The nanobody covers a face of the Gemmobacter chaperone NapD built mainly from β-strands, where hydrophobic side chains lie among charged ones, next to an acidic loop. All structures and binding effects here come from calculation, not experiment.

Target: MTTELHIASLVVRIDPARMAEVLPRLNALPQIEVALHDPSGKLVLMMETTDEAAIAGTLTRIQLMDGVASAALVYHHNLEPDEAAQTEGNAR

Starting nanobody: QVQLQESGGGLVQAGGSLRLSCAASGNISLYIEMGWYRQAPGKERELVAGIFYRGTTKYADSVKGRFTISRDNAKNTVYLQMNSLKPEDTAVYYCAVKAISLEDLPEAHEYWGQGTQVTVSS

Computed backbone of the complex, before any changes:
């Protein structure tokens, strides 16, 4: 078990006709926020977790989601525990 | 392509305060991380403070308790409030961001400002 904070960005492509259906399902995933999207079906998701294995599991879960054409990990930063600070938003 | 506009540097007496700002513009982008680095003459560039998209911060030990980083995601702007300034804080301060643009998927790119001089006199 690592105590490090993992910050990841995922690029997701979806069927643009299904954006209204898929977008809320993506935002409902644990530790996920849809940070940017456009009408063509491109999305950038941000994920923060202390469990590195959760990145791979979440990526697979998104790849298998109905309406998702592709998903890939495009950014991963491992932040040491003594460098990280929690924000007010993390109090949830 | 992203451009960074820094402001807020200058000359201040020890014990004083300055606030640095850095506004990012250009292609519509997600700024995964925004931050400040500094380089004094004869020294290597060092991290001062960084802030990630969801608000997690990091600080160099030398500035903890004196400097506060914040960001405004709606304005794509990062701020560094520098309090209780010391002569040792004298350096060129660089804004840096890591960004993903929907036009340039899937790559994240790193962008740097030109730097702004902060001088703390006794």
């Amino acid at each position: 078990m690592t105590t490090e904070l993992h910050i990841a960005s995922l690029v997701v492509r979806i069927d643009p006709a299904r954006m209204a259906e898929v977008l809320p399902r993506l935002n409902a995933l644990p530790q996920i926020e849809v940070a940017l999207h456009d009408p063509s079906g491109k999305l950038v998701l941000m994920m923060e977790t202390t469990d590195e294995a959760a990145i791979a599991g979440t990526l697979t879960r998104i790849q298998l989601m109905d309406g998702v054409a592709s998903a890939a990990l495009v950014y991963h930063h491992n932040l040491e525990p003594d460098e990280a600070a929690q924000t007010e938003g993390n109090a949830r | 392509q992203v451009q960074l506009q820094e402001s807020g540097g200058g000359l201040v007496q020890a014990g004083g305060s300055l606030r640095l700002s850095c506004a990012a513009s250009g292609n519509i982008s997600l700024y995964i991380e925004m931050g400040w680095y500094r380089q004094a003459p004869g020294k290597e560039r060092e991290l001062v403070a960084g802030i990630f998209y969801r608000g997690t911060t990091k600080y160099a030990d030398s500035v903890k308790g004196r400097f506060t980083i914040s960001r405004d995601n709606a304005k794509n702007t990062v701020y560094l409030q520098m309090n209780s300034l010391k002569p040792e804080d004298t350096a060129v301060y660089y804004c840096a961001v890591k960004a993903i643009s929907l036009e340039d998927l899937p790559e994240a790119h790193e962008y740097w400002g030109q730097g702004t001089q902060v001088t703390v006199s006794s």

Numbering is sequential along each chain, not by an antibody scheme. Each variant is made from, and compared with, the best design so far, called the template.

The first variant pairs I32L in CDR1 with I100T in CDR3. Ile32 rests on the target's Met46 and Tyr75, and Ile100 on its Val44. The predicted effect is strongly negative. Leu32 keeps only Met46 and Thr100 finds no steady partner, so thinner hydrophobic packing is the likely cost.

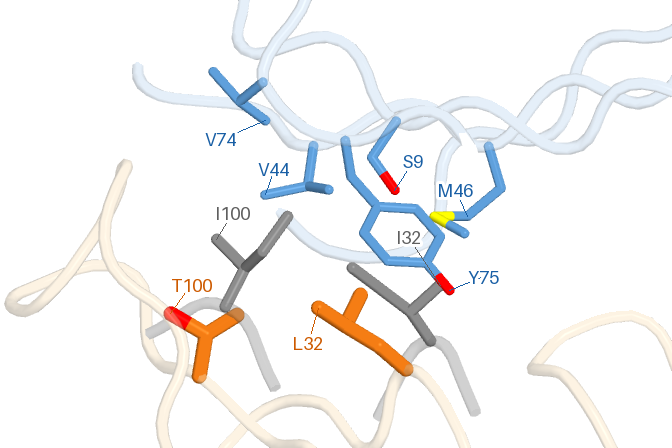
I32L and I100T near Val44, Met46 and Tyr75, with old side chains gray, new ones orange and target residues blue. Here and below, any dashes link polar atoms that lie close in one sampled model; the text follows the consensus of the predictions, so the two can differ.

F52Y, Y53P and G55H in CDR2 come with L102N in CDR3. Phe52 contacts the target's Ile7, His77 and Leu79, and Tyr53 its Glu33, Ala35 and Met46. Gly55 has no steady partner, while Leu102 lies against the target's Leu36, His37, Asp38 and Lys42. The prediction is sharply negative. No reliable pose emerges, so contacts cannot explain the loss.

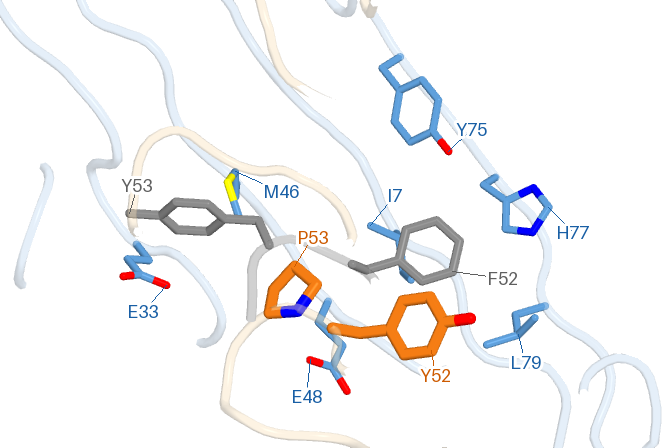
F52Y and Y53P beside the target's Ile7, Glu33, Met46 and His77.

L30M and F52L replace the CDR1 leucine on the target's Ala35, Val44 and Met46, and the ring on its Ile7. Again the predicted effect is large and negative. The pose shifts, Met30 merely grazes Leu36, and Leu52 sits on Leu5 and Leu79. Both vacate their original patches, which probably matters more than staying hydrophobic.

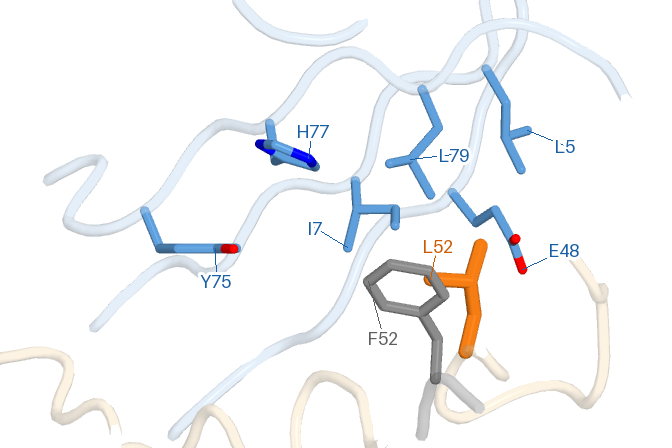
F52L among the target's Leu5, Ile7, His77 and Leu79.

K58L alters a CDR2 contact with the target's Leu79, and L105Q a CDR3 contact with its Val11 and Lys42. The predicted effect is neutral, and the template stays. Leu58 keeps Leu79 while Gln105 disengages. A new hydrogen bond from the binder's Glu33 to the target's Tyr75 may compensate.

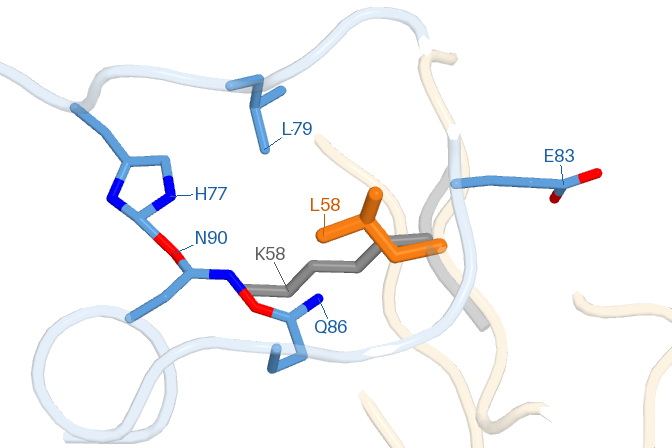
K58L near the target's His77 and Leu79.

L30W enlarges the side chain on the target's Ala35, Val44 and Met46, and Y59F changes a CDR2 residue without steady contacts. The prediction comes out negative. Trp30 gains Leu36 but loses Val44, perhaps being too bulky to settle there, and Phe59 only brushes the target's loop.

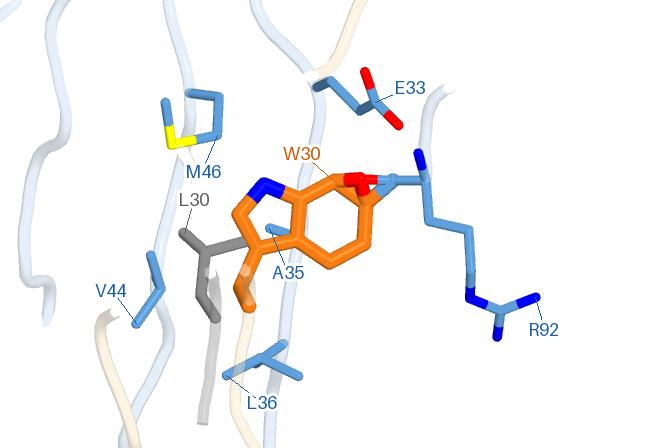
L30W with the target's Ala35, Leu36, Val44 and Met46.

L30V shortens that same leucine, while L105M replaces the one on the target's Val11 and Lys42. The predicted effect is positive, making this the template. Val30 keeps Ala35, Val44 and Met46 and adds Leu36, and Met105 retains the old contacts. The binder's Glu33 and Lys64 gain hydrogen bonds to the target's Tyr75 and Asp82 backbone, respectively. Closer overall fit plausibly helps.

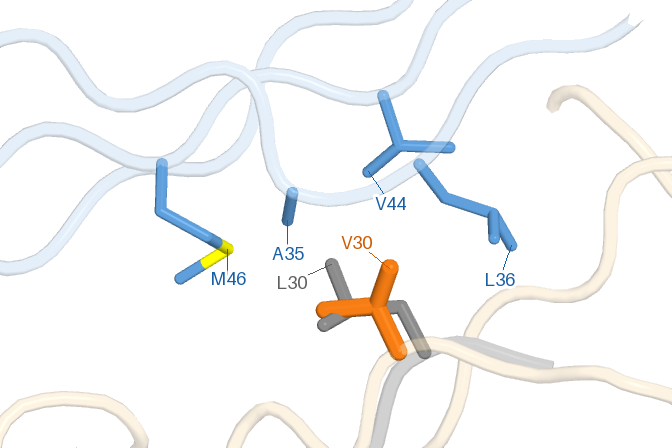
L30V with the target's Ala35, Leu36, Val44 and Met46.

Next come I32Y, G55S, T57N and L102E. Ile32 touches the target's Met46 and Tyr75, Gly55 is free, Thr57 pairs with the target's Ala85 backbone, and Leu102 covers its Leu36 to Asp38 and Lys42. Together their predicted effect is negative. In a shifted pose, Tyr32 and Asn57 hydrogen-bond to the target's Ser9 and Asn90, but Val30 loses Val44 and Met46. Glu102 disengages, possibly repelled by Asp38.

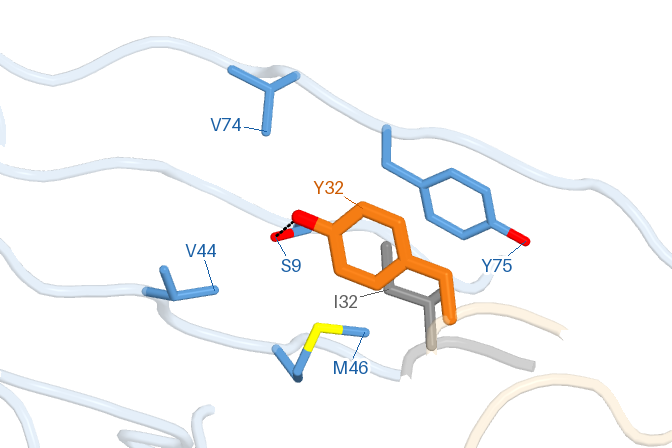
I32Y near the target's Ser9, Met46 and Tyr75.

S29T changes a CDR1 residue skimming the target's Leu36, and V30L restores leucine over its Ala35, Leu36, Val44 and Met46. The prediction is essentially unchanged, so the template stands. Contacts are the same too, hinting that the earlier gain owed more to Met105 than to Val30.

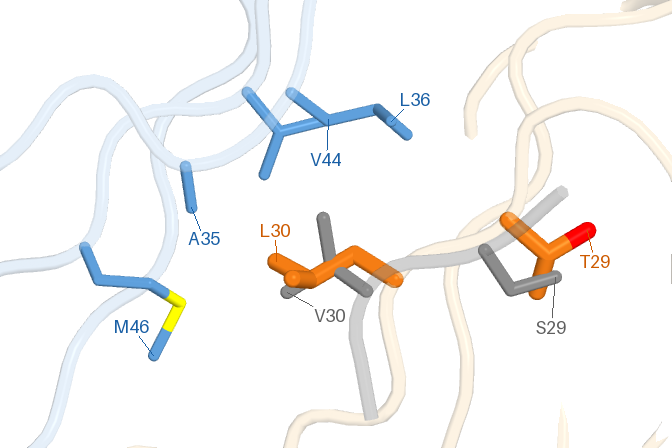
V30L and S29T beside the target's Ala35, Leu36, Val44 and Met46.

I32L, on the target's Met46 and Tyr75, is now combined with F52S, which removes the ring on its Ile7, His77 and Leu79. A negative effect is predicted. Leu32 keeps both partners, and Ser52 hydrogen-bonds to the target's Glu48 in a shifted pose. That bond apparently cannot repay the lost ring packing and the binder's lost bonds to Asp82 and Ala85.

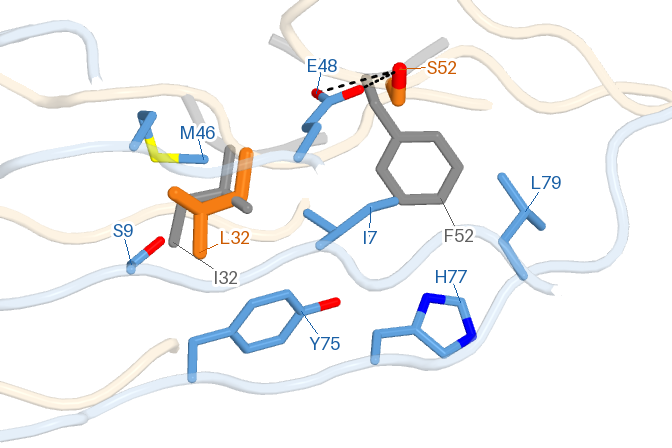
F52S and I32L near the target's Ile7, Met46, Glu48 and Tyr75.

In CDR2, R54G removes a salt bridge to the target's Glu33 and packing on its Glu48, while T56S trims a contact with its Leu5. The predicted effect is positive, and both are carried forward. The pose shifts, with the Gly54 backbone hydrogen-bonding to Glu48 and Ser56 barely engaged. Glycine may let the loop approach the strand more closely, and the salt bridge seems dispensable.

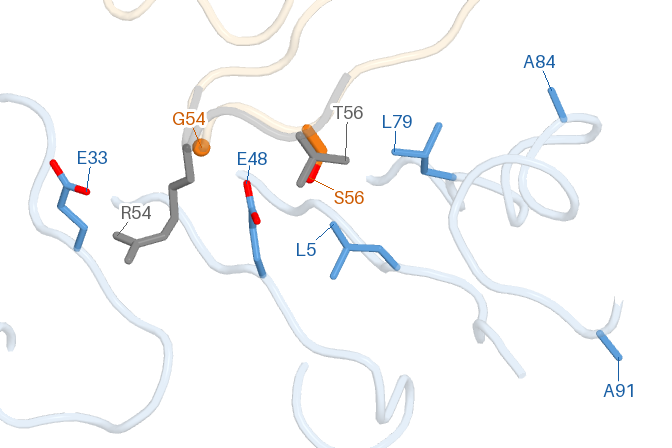
T56S and R54G near the target's Leu5, Glu33 and Glu48.

Y53I replaces the ring that hydrogen-bonds to the target's Glu33 and covers Ala35 and Met46. With it comes T57Y, at a residue now just touching the target's Leu79. Here the prediction is negative. The pose moves and Tyr57 reaches the target's Gln86 and Glu88, but Ile53 holds only Met46, suggesting that this patch needs a broad ring.

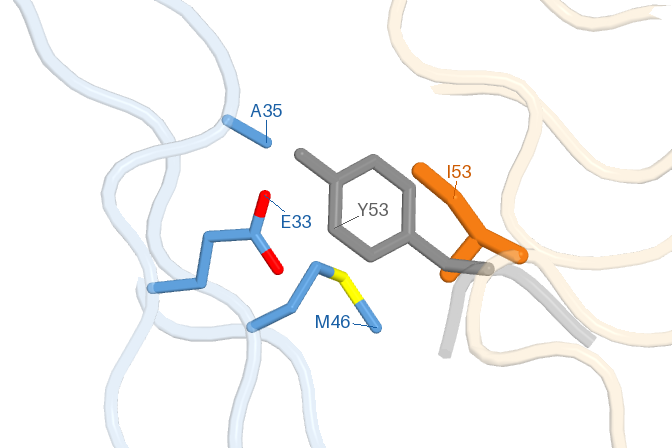
Y53I with the target's Glu33, Ala35 and Met46.

K58F and L102W introduce aromatics. Lys58 lies on the target's Leu79, and Leu102 on its Leu36 to Asp38, Lys42 and Leu43. The predicted effect is heavily negative. Phe58 keeps Leu79. Trp102 gains Val44 but loses His37 and the backbone hydrogen bond to Lys42, perhaps because its bulk holds CDR3 away.

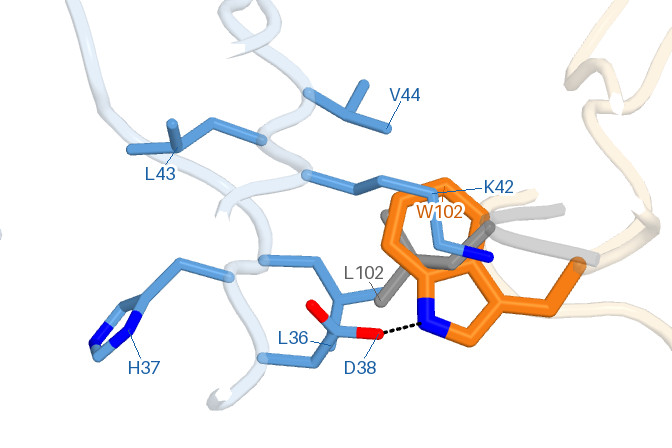
L102W among the target's Leu36, His37, Asp38, Lys42 and Val44.

F52T, Y53F and T57K arrive with A108V in CDR3. Phe52 sits on the target's Ile7, His77 and Leu79, Tyr53 on its Glu33, Ala35 and Met46, Thr57 grazes Leu79, and Ala108 has no steady contact. The prediction is positive, and this becomes the template. In the new pose, Thr52 touches Ile7 and hydrogen-bonds to the target's Glu48, as does the backbone of Phe53, whose ring keeps its packing. Lys57 pairs with the backbone of the target's Asp82 and Glu83 and forms a salt bridge with Glu83. Val108 reaches the target's Tyr75. Any of these could contribute.

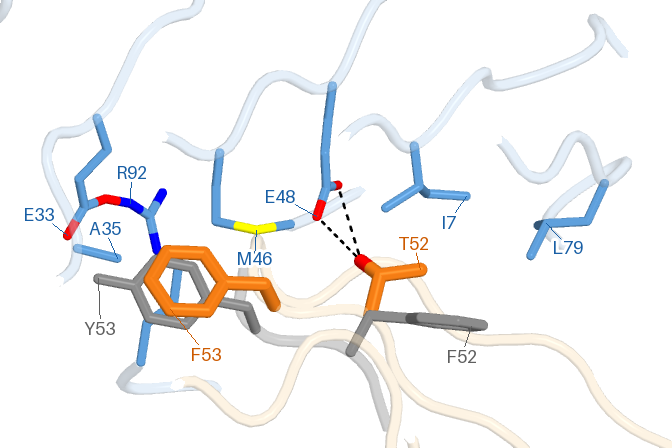
Y53F and F52T near the target's Ile7, Glu33, Met46 and Glu48.

F53L takes the ring off the target's Glu33, Ala35 and Met46, and S56Q lengthens a serine now contacting its Ala84 and Ala85. This gives a large negative predicted effect. Leu53 retains only Met46, Gln56 turns to the target's Leu5, and Lys57 loses Glu83. CDR2 probably suffers on both strand and loop.

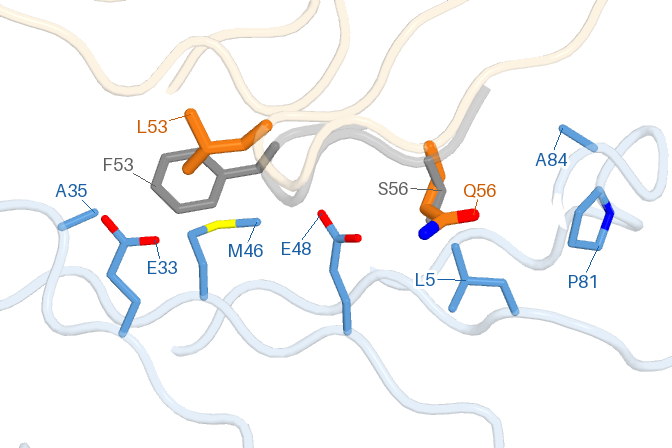
S56Q and F53L near the target's Leu5, Met46 and Ala84.

V30L, over the target's Ala35, Leu36, Val44 and Met46, is paired with T52N, at the threonine bridging its Ile7 and Glu48. The predicted effect is strongly negative. Leu30 loses Leu36, and Asn52 touches Ile7 and Leu79, but neither it nor Phe53 bonds to Glu48. Since Leu30 was tolerated earlier, Asn52 is the likelier cause.

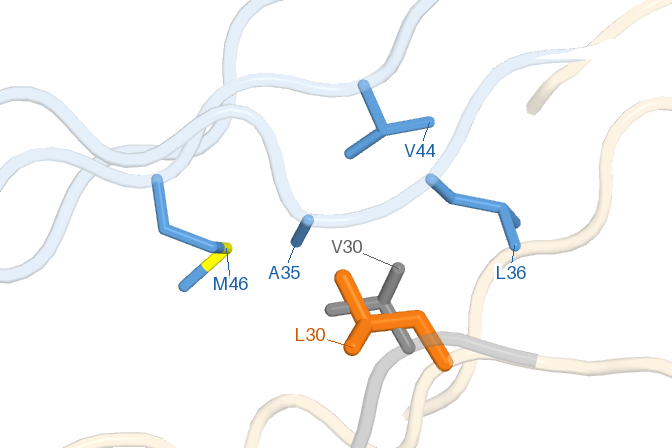
V30L with the target's Ala35, Leu36, Val44 and Met46.

F53Y returns a hydroxyl to the ring on the target's Glu33, Ala35 and Met46, and L102T shrinks the leucine between its Leu36 and Leu43. Little changes in the prediction, and the template is kept. Tyr53 regains its hydrogen bond to Glu33. Thr102 loses Leu43 but hydrogen-bonds to Asp38 and preserves the backbone bond to Lys42, which may explain the tolerance.

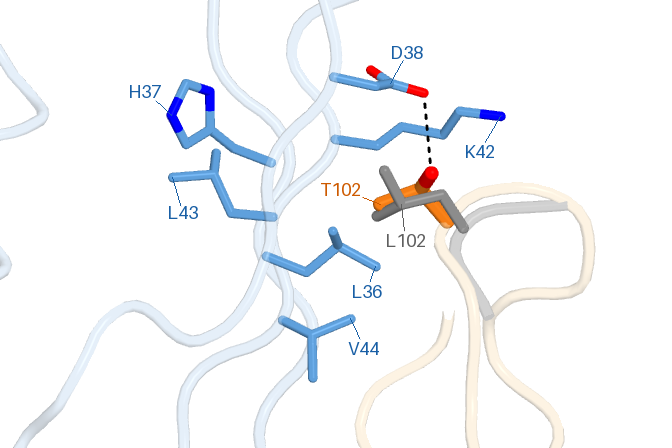
L102T among the target's Leu36, His37, Asp38 and Lys42.

V30M lengthens the valine on the target's Ala35, Leu36, Val44 and Met46, and K57R replaces the lysine holding its Asp82 and Glu83. The predicted effect is negative. Met30 misses Val44, Arg57 keeps only the Asp82 backbone bond, and the binder's Leu102 loses its bond to Lys42. Shape seems to matter even when charge and hydrophobicity are preserved.

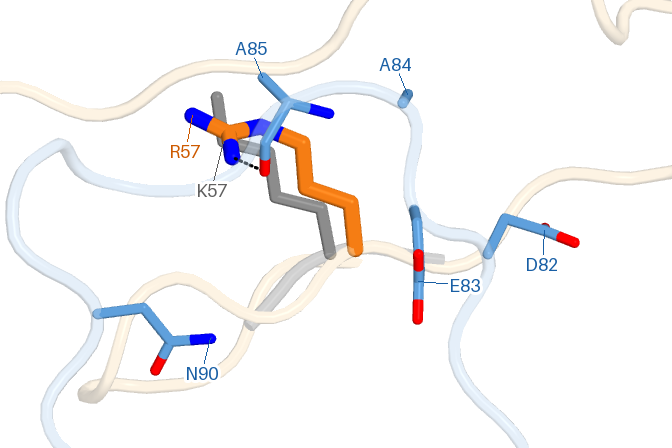
K57R beside the target's Asp82, Glu83 and Ala84.

The best design carries L30V, F52T, Y53F, R54G, T56S, T57K, L105M and A108V. Its modelled interface is confident, and its predicted binding is far better than the starting nanobody's.

Final nanobody: QVQLQESGGGLVQAGGSLRLSCAASGNISVYIEMGWYRQAPGKERELVAGITFGGSKKYADSVKGRFTISRDNAKNTVYLQMNSLKPEDTAVYYCAVKAISLEDMPEVHEYWGQGTQVTVSS

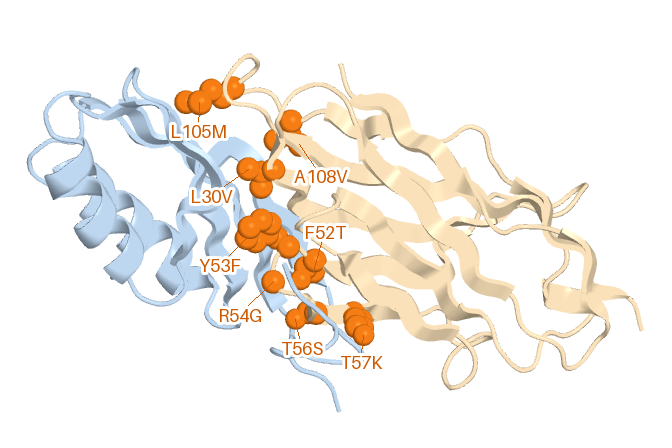
The final complex, with NapD pale blue, the nanobody pale orange and its mutated side chains as orange spheres.

With the caveat that mutations always came in groups, the predictions favor hydrophobic coverage of the target's Ala35, Val44, Met46 and Tyr75. That means valine at binder position 30 (leucine is sometimes tolerated), isoleucine at 32 and 100, phenylalanine or tyrosine at 53, and valine at 108. Position 102 suits leucine or threonine, with its backbone bonded to the target's Lys42, and methionine at 105 covers the target's Val11.

On the acidic side, they favor Thr52 and Gly54 against the target's Glu48, with a small Ser56 and a positive Lys57 along its Asp82 to Ala85 loop. They disfavor variants with methionine or tryptophan at 30, non-aromatic residues at 53, or tryptophan or glutamate at 102, and generally those that gain a hydrogen bond at the expense of the central packing.